The surface this antibody covers is mostly beta strand, with loops along its edges, and it mixes exposed aromatic rings with lysines and arginines. It belongs to a nucleic acid binding OB-fold protein of the tRNA/helicase type.

Target sequence: MLLFWGEIMKISELRDGMSDVDLTAEITDMGESREVMTKFGSNKVATASIKDDSGECKLSLWGKQIEMFSAGDNIEISKGYVKSFRDELQVHVGKAGSIKEVIN

Starting antibody variable domains: VH: EVQLVQSGAEVKKPGSSVKVSCKASGGGLMLAPISWVRQAPGQGLEWMGVILPFFEILNYAQKFQGRVTITADESTSTAYMELSSLRSEDTAVYYCARSDVFDNEADYWGQGTLVTVSS VL: NFMLTQPHSVSESPGKTVTISCTRSSGSFEKYSAQWYQQRPGSAPTTVIYENTKRPSGVPDRFSGSIDSSSNSASLTISGLKTEDEADYYCQSGDGSTYRLVFGGGTKLTVL

Predicted starting complex, target first:
């Protein structure tokens, strides 16, 4: 673990395998949602593209989150997990973390 | 680089079960979907099911529903596929493959596990 | 539910170019991309093309992928054929549900 508590990270600092990542970003694009089957029934996942002043990456949005956010929104991610696929970074947020809109 | 290392070949009798393991190097198994795909001798690739524990995803192809069980052990970064009530037509090489969270594609494959079902 | 249809076999001489087709019965490759896997006998599949046109690191640029919306097809093109390219080739796609991987029947490439 390379994070220090209380520090907001930049997207350019993210590396595959990181956990407990806190960052702020703007949603630049909301991909189409897709239905997936879980052990508790169906759910939906969508790919968001997010950016800050250092870079871009992907963020997974699940269920009601897909309706809560739109392109142009500024968000704060707490306790994110970082994984790469085809050399593209993705941020995933589990039950212990959160995604919140940042309001001025 | 991610590597998926599978358990060794097995010879089984009809009616028994087999459990194949798939260990991900570098950890992080819970954050990527792991699919199981089999290939009978001289045949094509056949998707069996998928697990993604982080988002509680578990789904089986209808053909295998009731006979296949896919599980994962977070502490060892290992996924498992168990196929029960084995028949001779279950003789195949069984692969695990890492999939994308967002798309239906795989980027890394395990080396394969030959399961032979014979009397 | 959909199918991917490939020719059973293709052949071509060393140094030449071959194209392997993959026709999608419903949906589109614009929405659900095509992947191509190479499989040599006794080996696991390896990706040669993903997201319709992209090559993973280490795959030579003589491998290329394309799609054609009018025929609802994807193509793998291998130029400058080498004998080491002799293998089975599978196209693969999905429909966006359940992380399902749908494979074509495979094409045996013979380099003569």
């Amino acid at each position: 673990m390379l994070l220090f508590w209380g520090e907001i990270m930049k997207i350019s600092e993210l590396r595959d395998g990181m956990s407990d990542v806190d960052l702020t970003a703007e949603i630049t694009d909301m991909g189409e949602s897709r239905e997936v089957m879980t052990k508790f029934g169906s759910n939906k996942v969508a790919t968001a593209s997010i950016k800050d002043d250092s870079g871009e990456c992907k963020l997974s949005l699940w269920g009601k989150q897909i309706e809560m956010f739109s392109a142009g929104d500024n968000i704060e991610i707490s306790k994110g997990y970082v994984k790469s696929f085809r050399d593209e970074l993705q941020v995933h947020v589990g039950k212990a973390g959160s995604i919140k809109e940042v309001i001025n | 680089e991610v590597q998926l290392v599978q358990s060794g070949a097995e010879v089984k009798k009809p009616g028994s079960s087999v459990k194949v393991s798939c260990k991900a190097s570098g950890g992080g198994l819970m954050l990527a979907p792991i699919s199981w795909v089999r290939q009978a001798p001289g045949q094509g690739l056949e998707w069996m099911g998928v697990i993604l524990p982080f988002f509680e995803i578990l789904n089986y192809a209808q053909k295998f529903q009731g006979r296949v069980t896919i599980t994962a052990d977070e502490s060892t970064s290992t996924a498992y596929m168990e196929l029960s009530s084995l028949r001779s037509e279950d003789t195949a090489v069984y692969y695990c493959a890492r999939s994308d969270v967002f798309d239906n594609e795989a980027d890394y494959w395990g080396q394969g596990t030959l399961v032979t079902v014979s009397s | 539910n959909f199918m991917l249809t490939q020719p059973h076999s293709v052949s071509e001489s060393p140094g030449k170019t071959v194209t392997i087709s993959c026709t999608r019965s419903s949906g589109s490759f614009e929405k659900y991309s095509a992947q191509w896997y190479q499989q040599r006998p006794g080996s696991a599949p390896t990706t040669v093309i993903y997201e319709n046109t992209k090559r993973p690191s280490g795959v030579p640029d003589r491998f290329s992928g394309s799609i054609d919306s009018s025929s609802n097809s994807a193509s793998l093109t291998i130029s400058g054929l080498k004998t080491e390219d002799e293998a089975d080739y599978y196209c693969q796609s999905g429909d966006g549900s359940t992380y399902r991987l749908v494979f074509g029947g495979g094409t045996k490439l013979t380099v003569l």

Numbering is sequential along each chain, with no antibody scheme applied. Every structure and verdict here reflects how a predictive model sees the interface, and none comes from an experiment. Each variant is built on and compared with the working design, the best one so far.

## Heavy-chain 105

What does E to F at position 105, in the heavy-chain loop CDR-H3, do?

Result: The change is expected to hurt badly. Heavy-chain E105 rests against target F85 and forms a salt bridge with target R86, while the variant has no reliably predicted placement. A ring probably cannot make up for the lost charge pair.

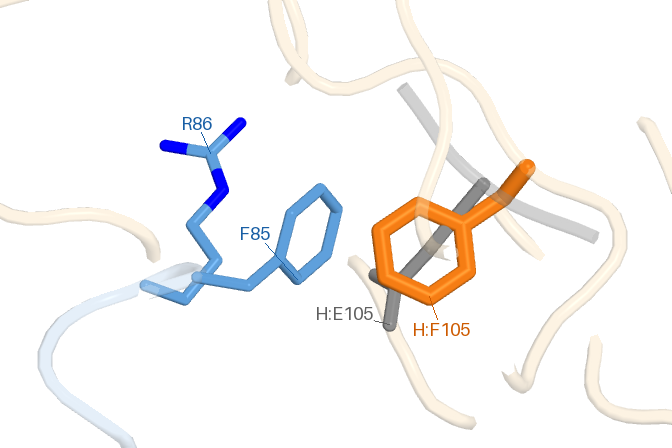
Heavy-chain E to F at position 105 near target F85 and R86, with the old side chain gray, the new one orange and target residues blue. These views use one predicted model apiece and draw its polar contacts as dashes; the description keeps to bonds found in a majority of the models.

## Heavy-chain 59

How does N to I at heavy-chain position 59, in CDR-H2, fare?

Result: It is expected to hurt a great deal. The asparagine only grazes target M37, yet with isoleucine the model cannot settle on a complex. So light a contact does not explain the drop.

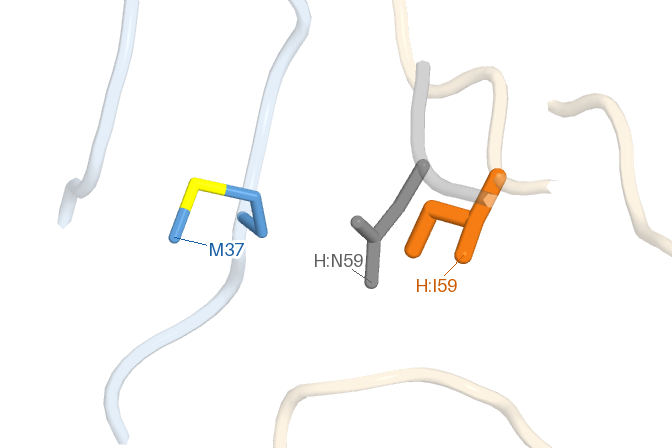
Heavy-chain N to I at position 59, beside target M37.

## Heavy-chain 55

What about F to T at heavy-chain position 55, also in CDR-H2?

Result: Threonine is expected to hurt severely. The phenylalanine lies against target W62 and H92, and without it the docking becomes uncertain. A small polar side chain likely covers those two rings poorly.

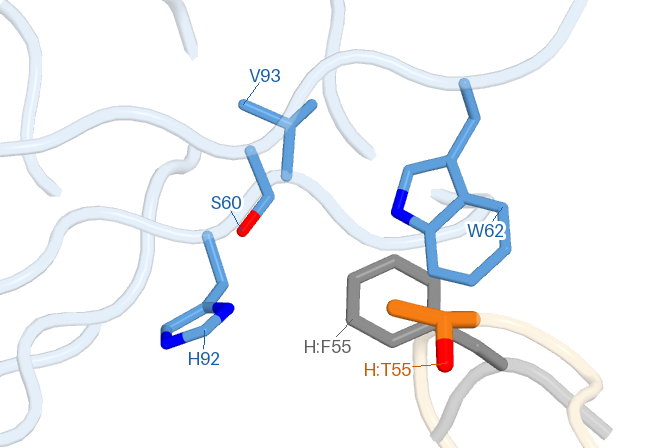
Heavy-chain F to T at position 55, with target S60, W62, H92 and V93.

## Heavy-chain 54 and 55

What happens with two heavy-chain changes in CDR-H2, F to P at position 54 and F to R at position 55?

Result: Together they are expected to hurt greatly. Heavy-chain F54 covers target Y81, H92, V93 and G94, extending the patch its neighbor makes with target W62 and H92. No dependable complex remains. Losing both rings is a plausible cause, though proline's backbone restriction and arginine's charge could also contribute.

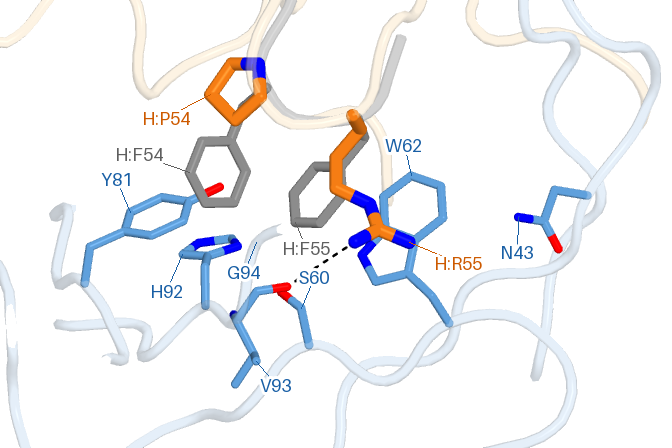
Heavy-chain F to P at position 54 and F to R at position 55, with target residues including W62, Y81 and H92.

## Heavy-chain 56 and 107

How do heavy-chain E to D at position 56 (CDR-H2) and D to K at position 107 (CDR-H3) combine?

Result: This pair is expected to hurt substantially. Heavy-chain E56 touches target K39 and F40, shares a backbone hydrogen bond with the former, and pairs with target K95. Heavy-chain D107 sits against target F85 and R86. The variant cannot be placed with confidence, perhaps because aspartate has less reach, or because lysine repels the target's arginine.

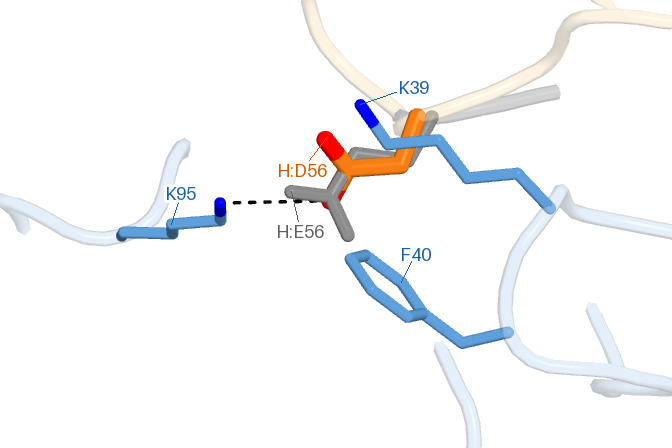
Heavy-chain E to D at position 56, with target K39, F40 and K95.

## Heavy-chain 104 and light-chain 98

What follows from N to W at heavy-chain position 104 (CDR-H3) plus T to P at light-chain position 98 (CDR-L3)?

Result: The combination is expected to hurt sharply. Heavy-chain N104 hydrogen bonds to target R34, while light-chain T98 brushes target R34 and E35. The new complex is too uncertain to read, so tryptophan's bulk and proline's rigidity both remain suspects.

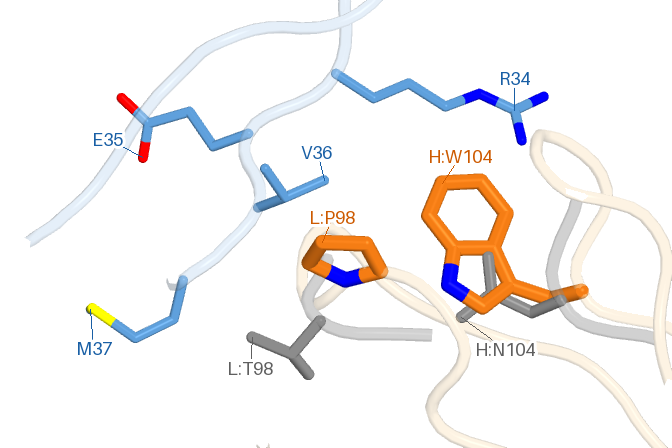
Heavy-chain N to W at position 104 and light-chain T to P at position 98, beside target R34 through M37.

## Light-chain 32

What is the effect of Y to N at light-chain position 32, in CDR-L1?

Result: This is expected to help, and it joins the working design. Neither side chain keeps steady contact with the target. Elsewhere, heavy-chain N59 and light-chain S97 gain hydrogen bonds to the backbone of target M37, and the heavy-chain V101 backbone gains one to target R34, while heavy-chain I57 leaves target V36. The benefit seems indirect, perhaps because a smaller residue lets nearby loops settle differently.

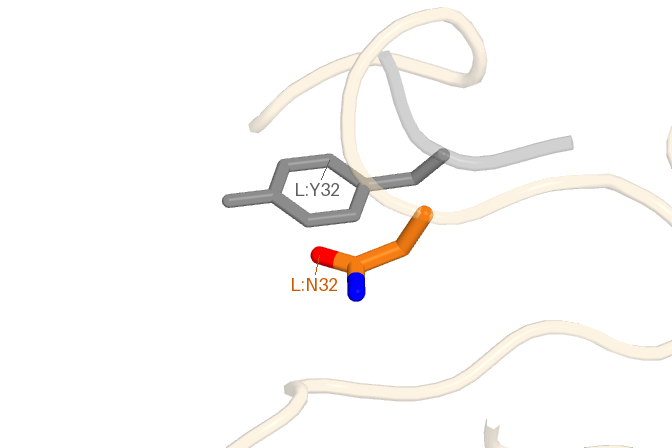
Light-chain Y to N at position 32, with no target residue near enough to draw.

## Heavy-chain 103

Where does D to Y at heavy-chain position 103, in CDR-H3, lead?

Result: Tyrosine is expected to help greatly and is carried forward. The aspartate hardly reaches target R34, whereas the tyrosine lies against target F85 and E88 and hydrogen bonds to the latter. A ring bearing a hydrogen bond donor seems well matched to this aromatic and acidic pair, apparently outweighing a lost bond from heavy-chain R98 to the target S84 backbone.

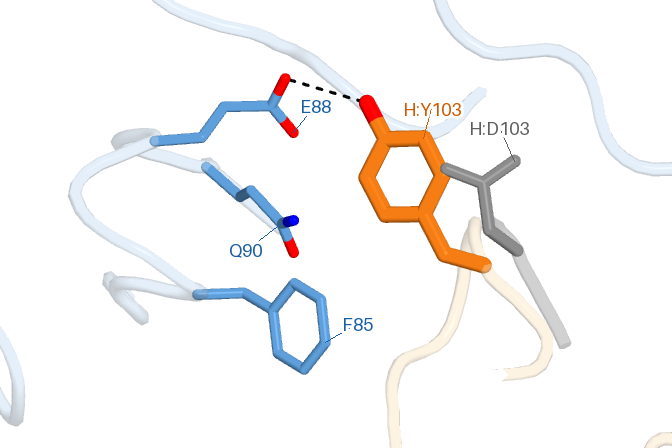
Heavy-chain D to Y at position 103, with target F85, E88 and Q90.

## Heavy-chain 58 and 100

What if the heavy chain takes L to Y at position 58 (CDR-H2) and D to Y at position 100 (CDR-H3)?

Result: The two are expected to hurt badly. Heavy-chain L58 merely skims target K39, but heavy-chain D100 forms a salt bridge with target K83, touches target F85 and hydrogen bonds to target Q90. The variant yields no trustworthy arrangement. Losing the acid is a reasonable explanation, though this pair cannot separate the changes.

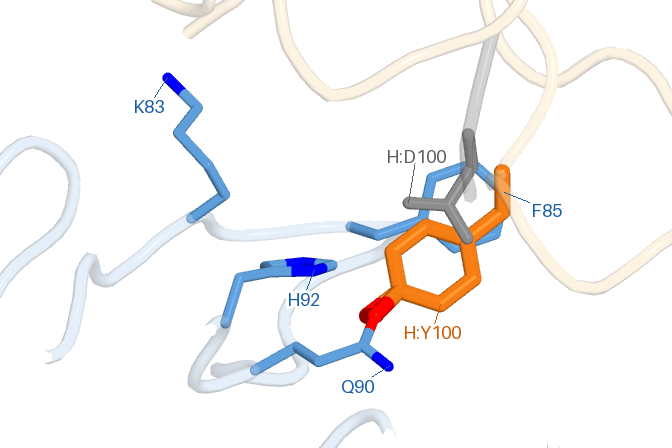
Heavy-chain D to Y at position 100, with target K83, F85, Q90 and H92.

## Threonine at heavy-chain 100

How does D to T at heavy-chain position 100 do alone?

Result: It is expected to hurt a lot. Threonine keeps the contact with target F85 and the bond to target Q90, but cannot form the salt bridge with target K83, suggesting that charge matters here. Heavy-chain Y103 also loses its hold on target E88, and new contacts elsewhere with target W62 and R86 do not compensate.

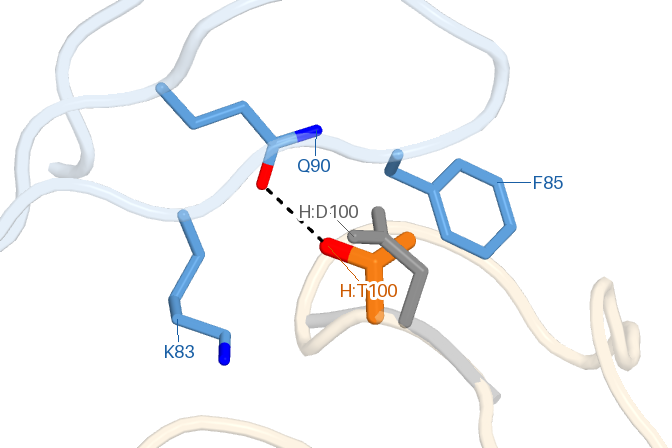
Heavy-chain D to T at position 100, with target K83, F85 and Q90.

## Histidine at heavy-chain 103

What does Y to H at heavy-chain position 103 bring?

Result: The swap is expected to make little difference, so tyrosine stays. Histidine touches the same target residues, F85 and E88, and preserves the hydrogen bond to the latter. Either polar ring appears able to do the job.

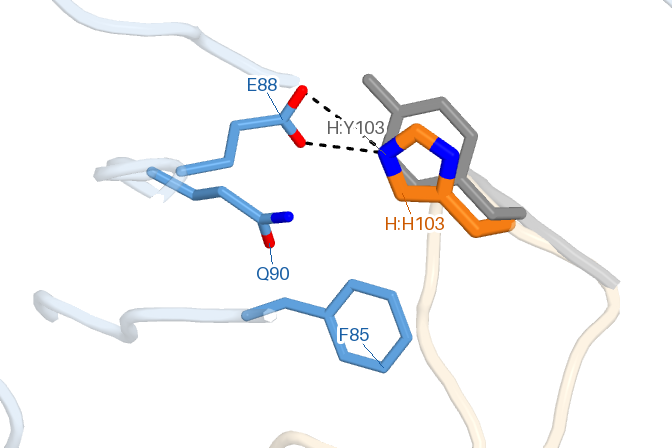
Heavy-chain Y to H at position 103, with target F85, E88 and Q90.

## Heavy-chain 54

What comes of adding a hydroxyl, with F to Y at heavy-chain position 54?

Result: This small addition is expected to hurt severely. The ring still meets target Y81 and G94 but leaves target V93. Contacts also shift along CDR-H3, where heavy-chain Y103 no longer packs against target E88. The hydroxyl may be too long or too polar for the spot, though the contacts alone do not account for so large a drop.

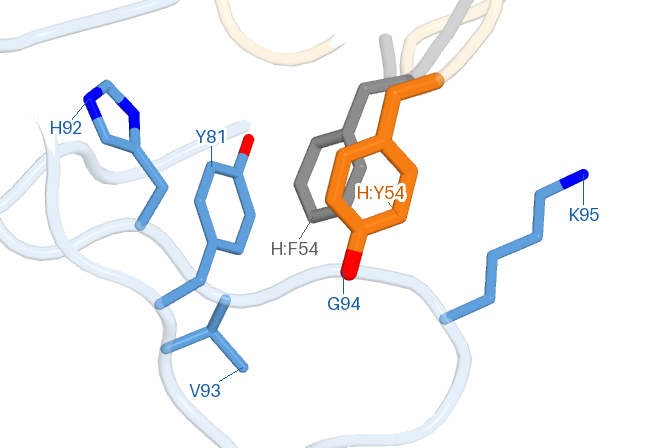
Heavy-chain F to Y at position 54, with target Y81 and H92 through K95.

## Isoleucine at heavy-chain 100

And D to I at heavy-chain position 100?

Result: Isoleucine is expected to hurt greatly, and the model finds no convincing placement. This nonpolar side chain can replace neither the salt bridge to target K83 nor the hydrogen bond to target Q90. Along with the tyrosine and threonine variants, that points to a preference for the acid.

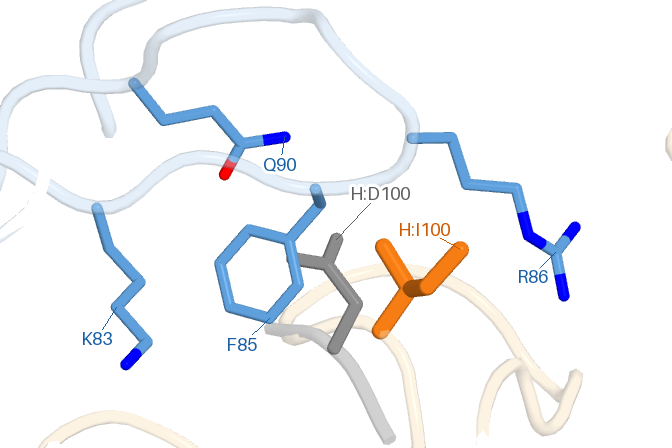
Heavy-chain D to I at position 100, with target K83, F85, R86 and Q90.

## Heavy-chain 107 and light-chain 96

How do D to E at heavy-chain position 107 (CDR-H3) and G to L at light-chain position 96 (CDR-L3) fare together?

Result: They are expected to help, and both enter the working design. The aspartate by now touches only target F85, while the longer glutamate also reaches target R86 in a salt bridge. Leucine keeps glycine's backbone hydrogen bond to target R34 and adds packing against it. Elsewhere, contacts form with target V36, K39 and F85, while heavy-chain F102 and A106 lose backbone bonds to the target. Either change, or both, could supply the gain.

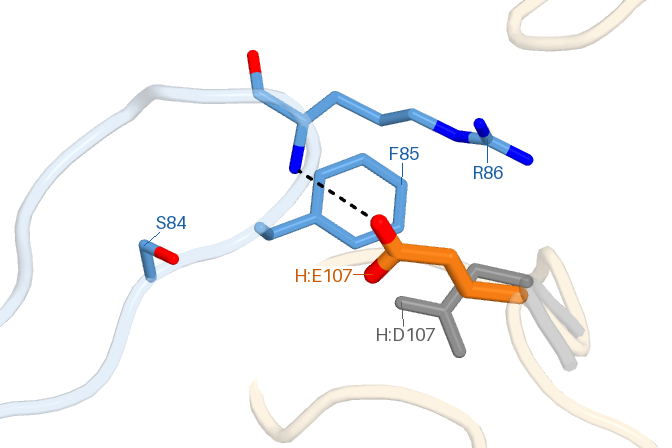
Heavy-chain D to E at position 107, with target S84, F85 and R86.

## Heavy-chain 52 and 54

What happens in CDR-H2 with heavy-chain L to F at position 52 and F to L at position 54?

Result: The pair is expected to be about neutral and is not kept. Neither residue at heavy-chain 52 steadily touches the target. Heavy-chain L54 retains target Y81 and G94 but gives up target H92 and V93, while heavy-chain R98 gains a salt bridge with target D16. A smaller nonpolar side chain thus seems tolerable, at least alongside the other change.

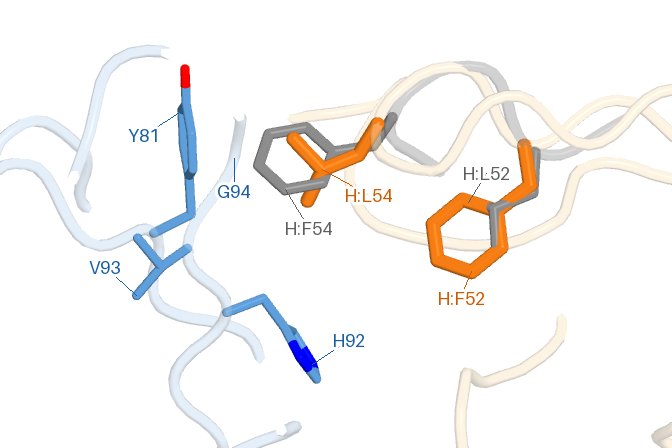
Heavy-chain L to F at position 52 and F to L at position 54, with target Y81, H92, V93 and G94.

## What the predictions favor

The best design overall: VH: EVQLVQSGAEVKKPGSSVKVSCKASGGGLMLAPISWVRQAPGQGLEWMGVILPFFEILNYAQKFQGRVTITADESTSTAYMELSSLRSEDTAVYYCARSDVFYNEAEYWGQGTLVTVSS VL: NFMLTQPHSVSESPGKTVTISCTRSSGSFEKNSAQWYQQRPGSAPTTVIYENTKRPSGVPDRFSGSIDSSSNSASLTISGLKTEDEADYYCQSGDLSTYRLVFGGGTKLTVL

It carries light-chain N32 and L96 with heavy-chain Y103 and E107. Its interface is confidently modelled, and it is predicted to be far better than the start.

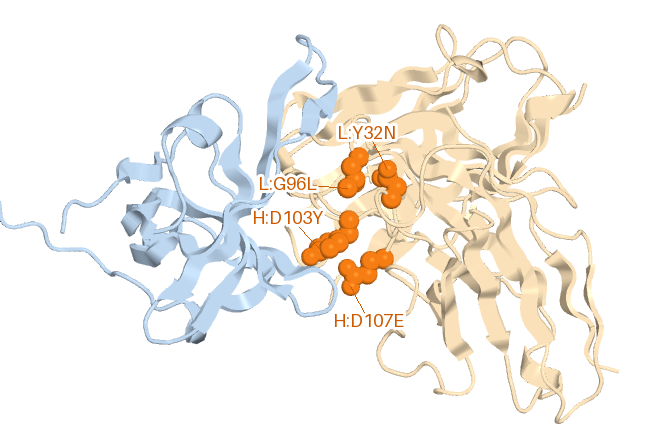
The whole final complex, with the target pale blue, the antibody pale orange and side chains that differ from the start as orange spheres.

The predictions favor nonpolar cover over target W62, Y81 and H92, supplied by heavy-chain F54 and F55. They also favor acids facing the target's positive charges: heavy-chain D100 at target K83, heavy-chain E105 and E107 at target R86, and heavy-chain E56 at target K95. Support for the last two acids comes only from paired changes.

At heavy-chain 103, a ring that can hydrogen bond, tyrosine or histidine, suits target F85 and E88. Along target R34 to M37, the favored design uses backbone hydrogen bonds and packing from CDR-L3, seemingly aided by asparagine at light-chain 32.

The changes to avoid, by these predictions, are removing the acid at heavy-chain 100 or 105, trading heavy-chain F55 for a polar residue, adding a hydroxyl to heavy-chain F54, and replacing heavy-chain N59 with isoleucine.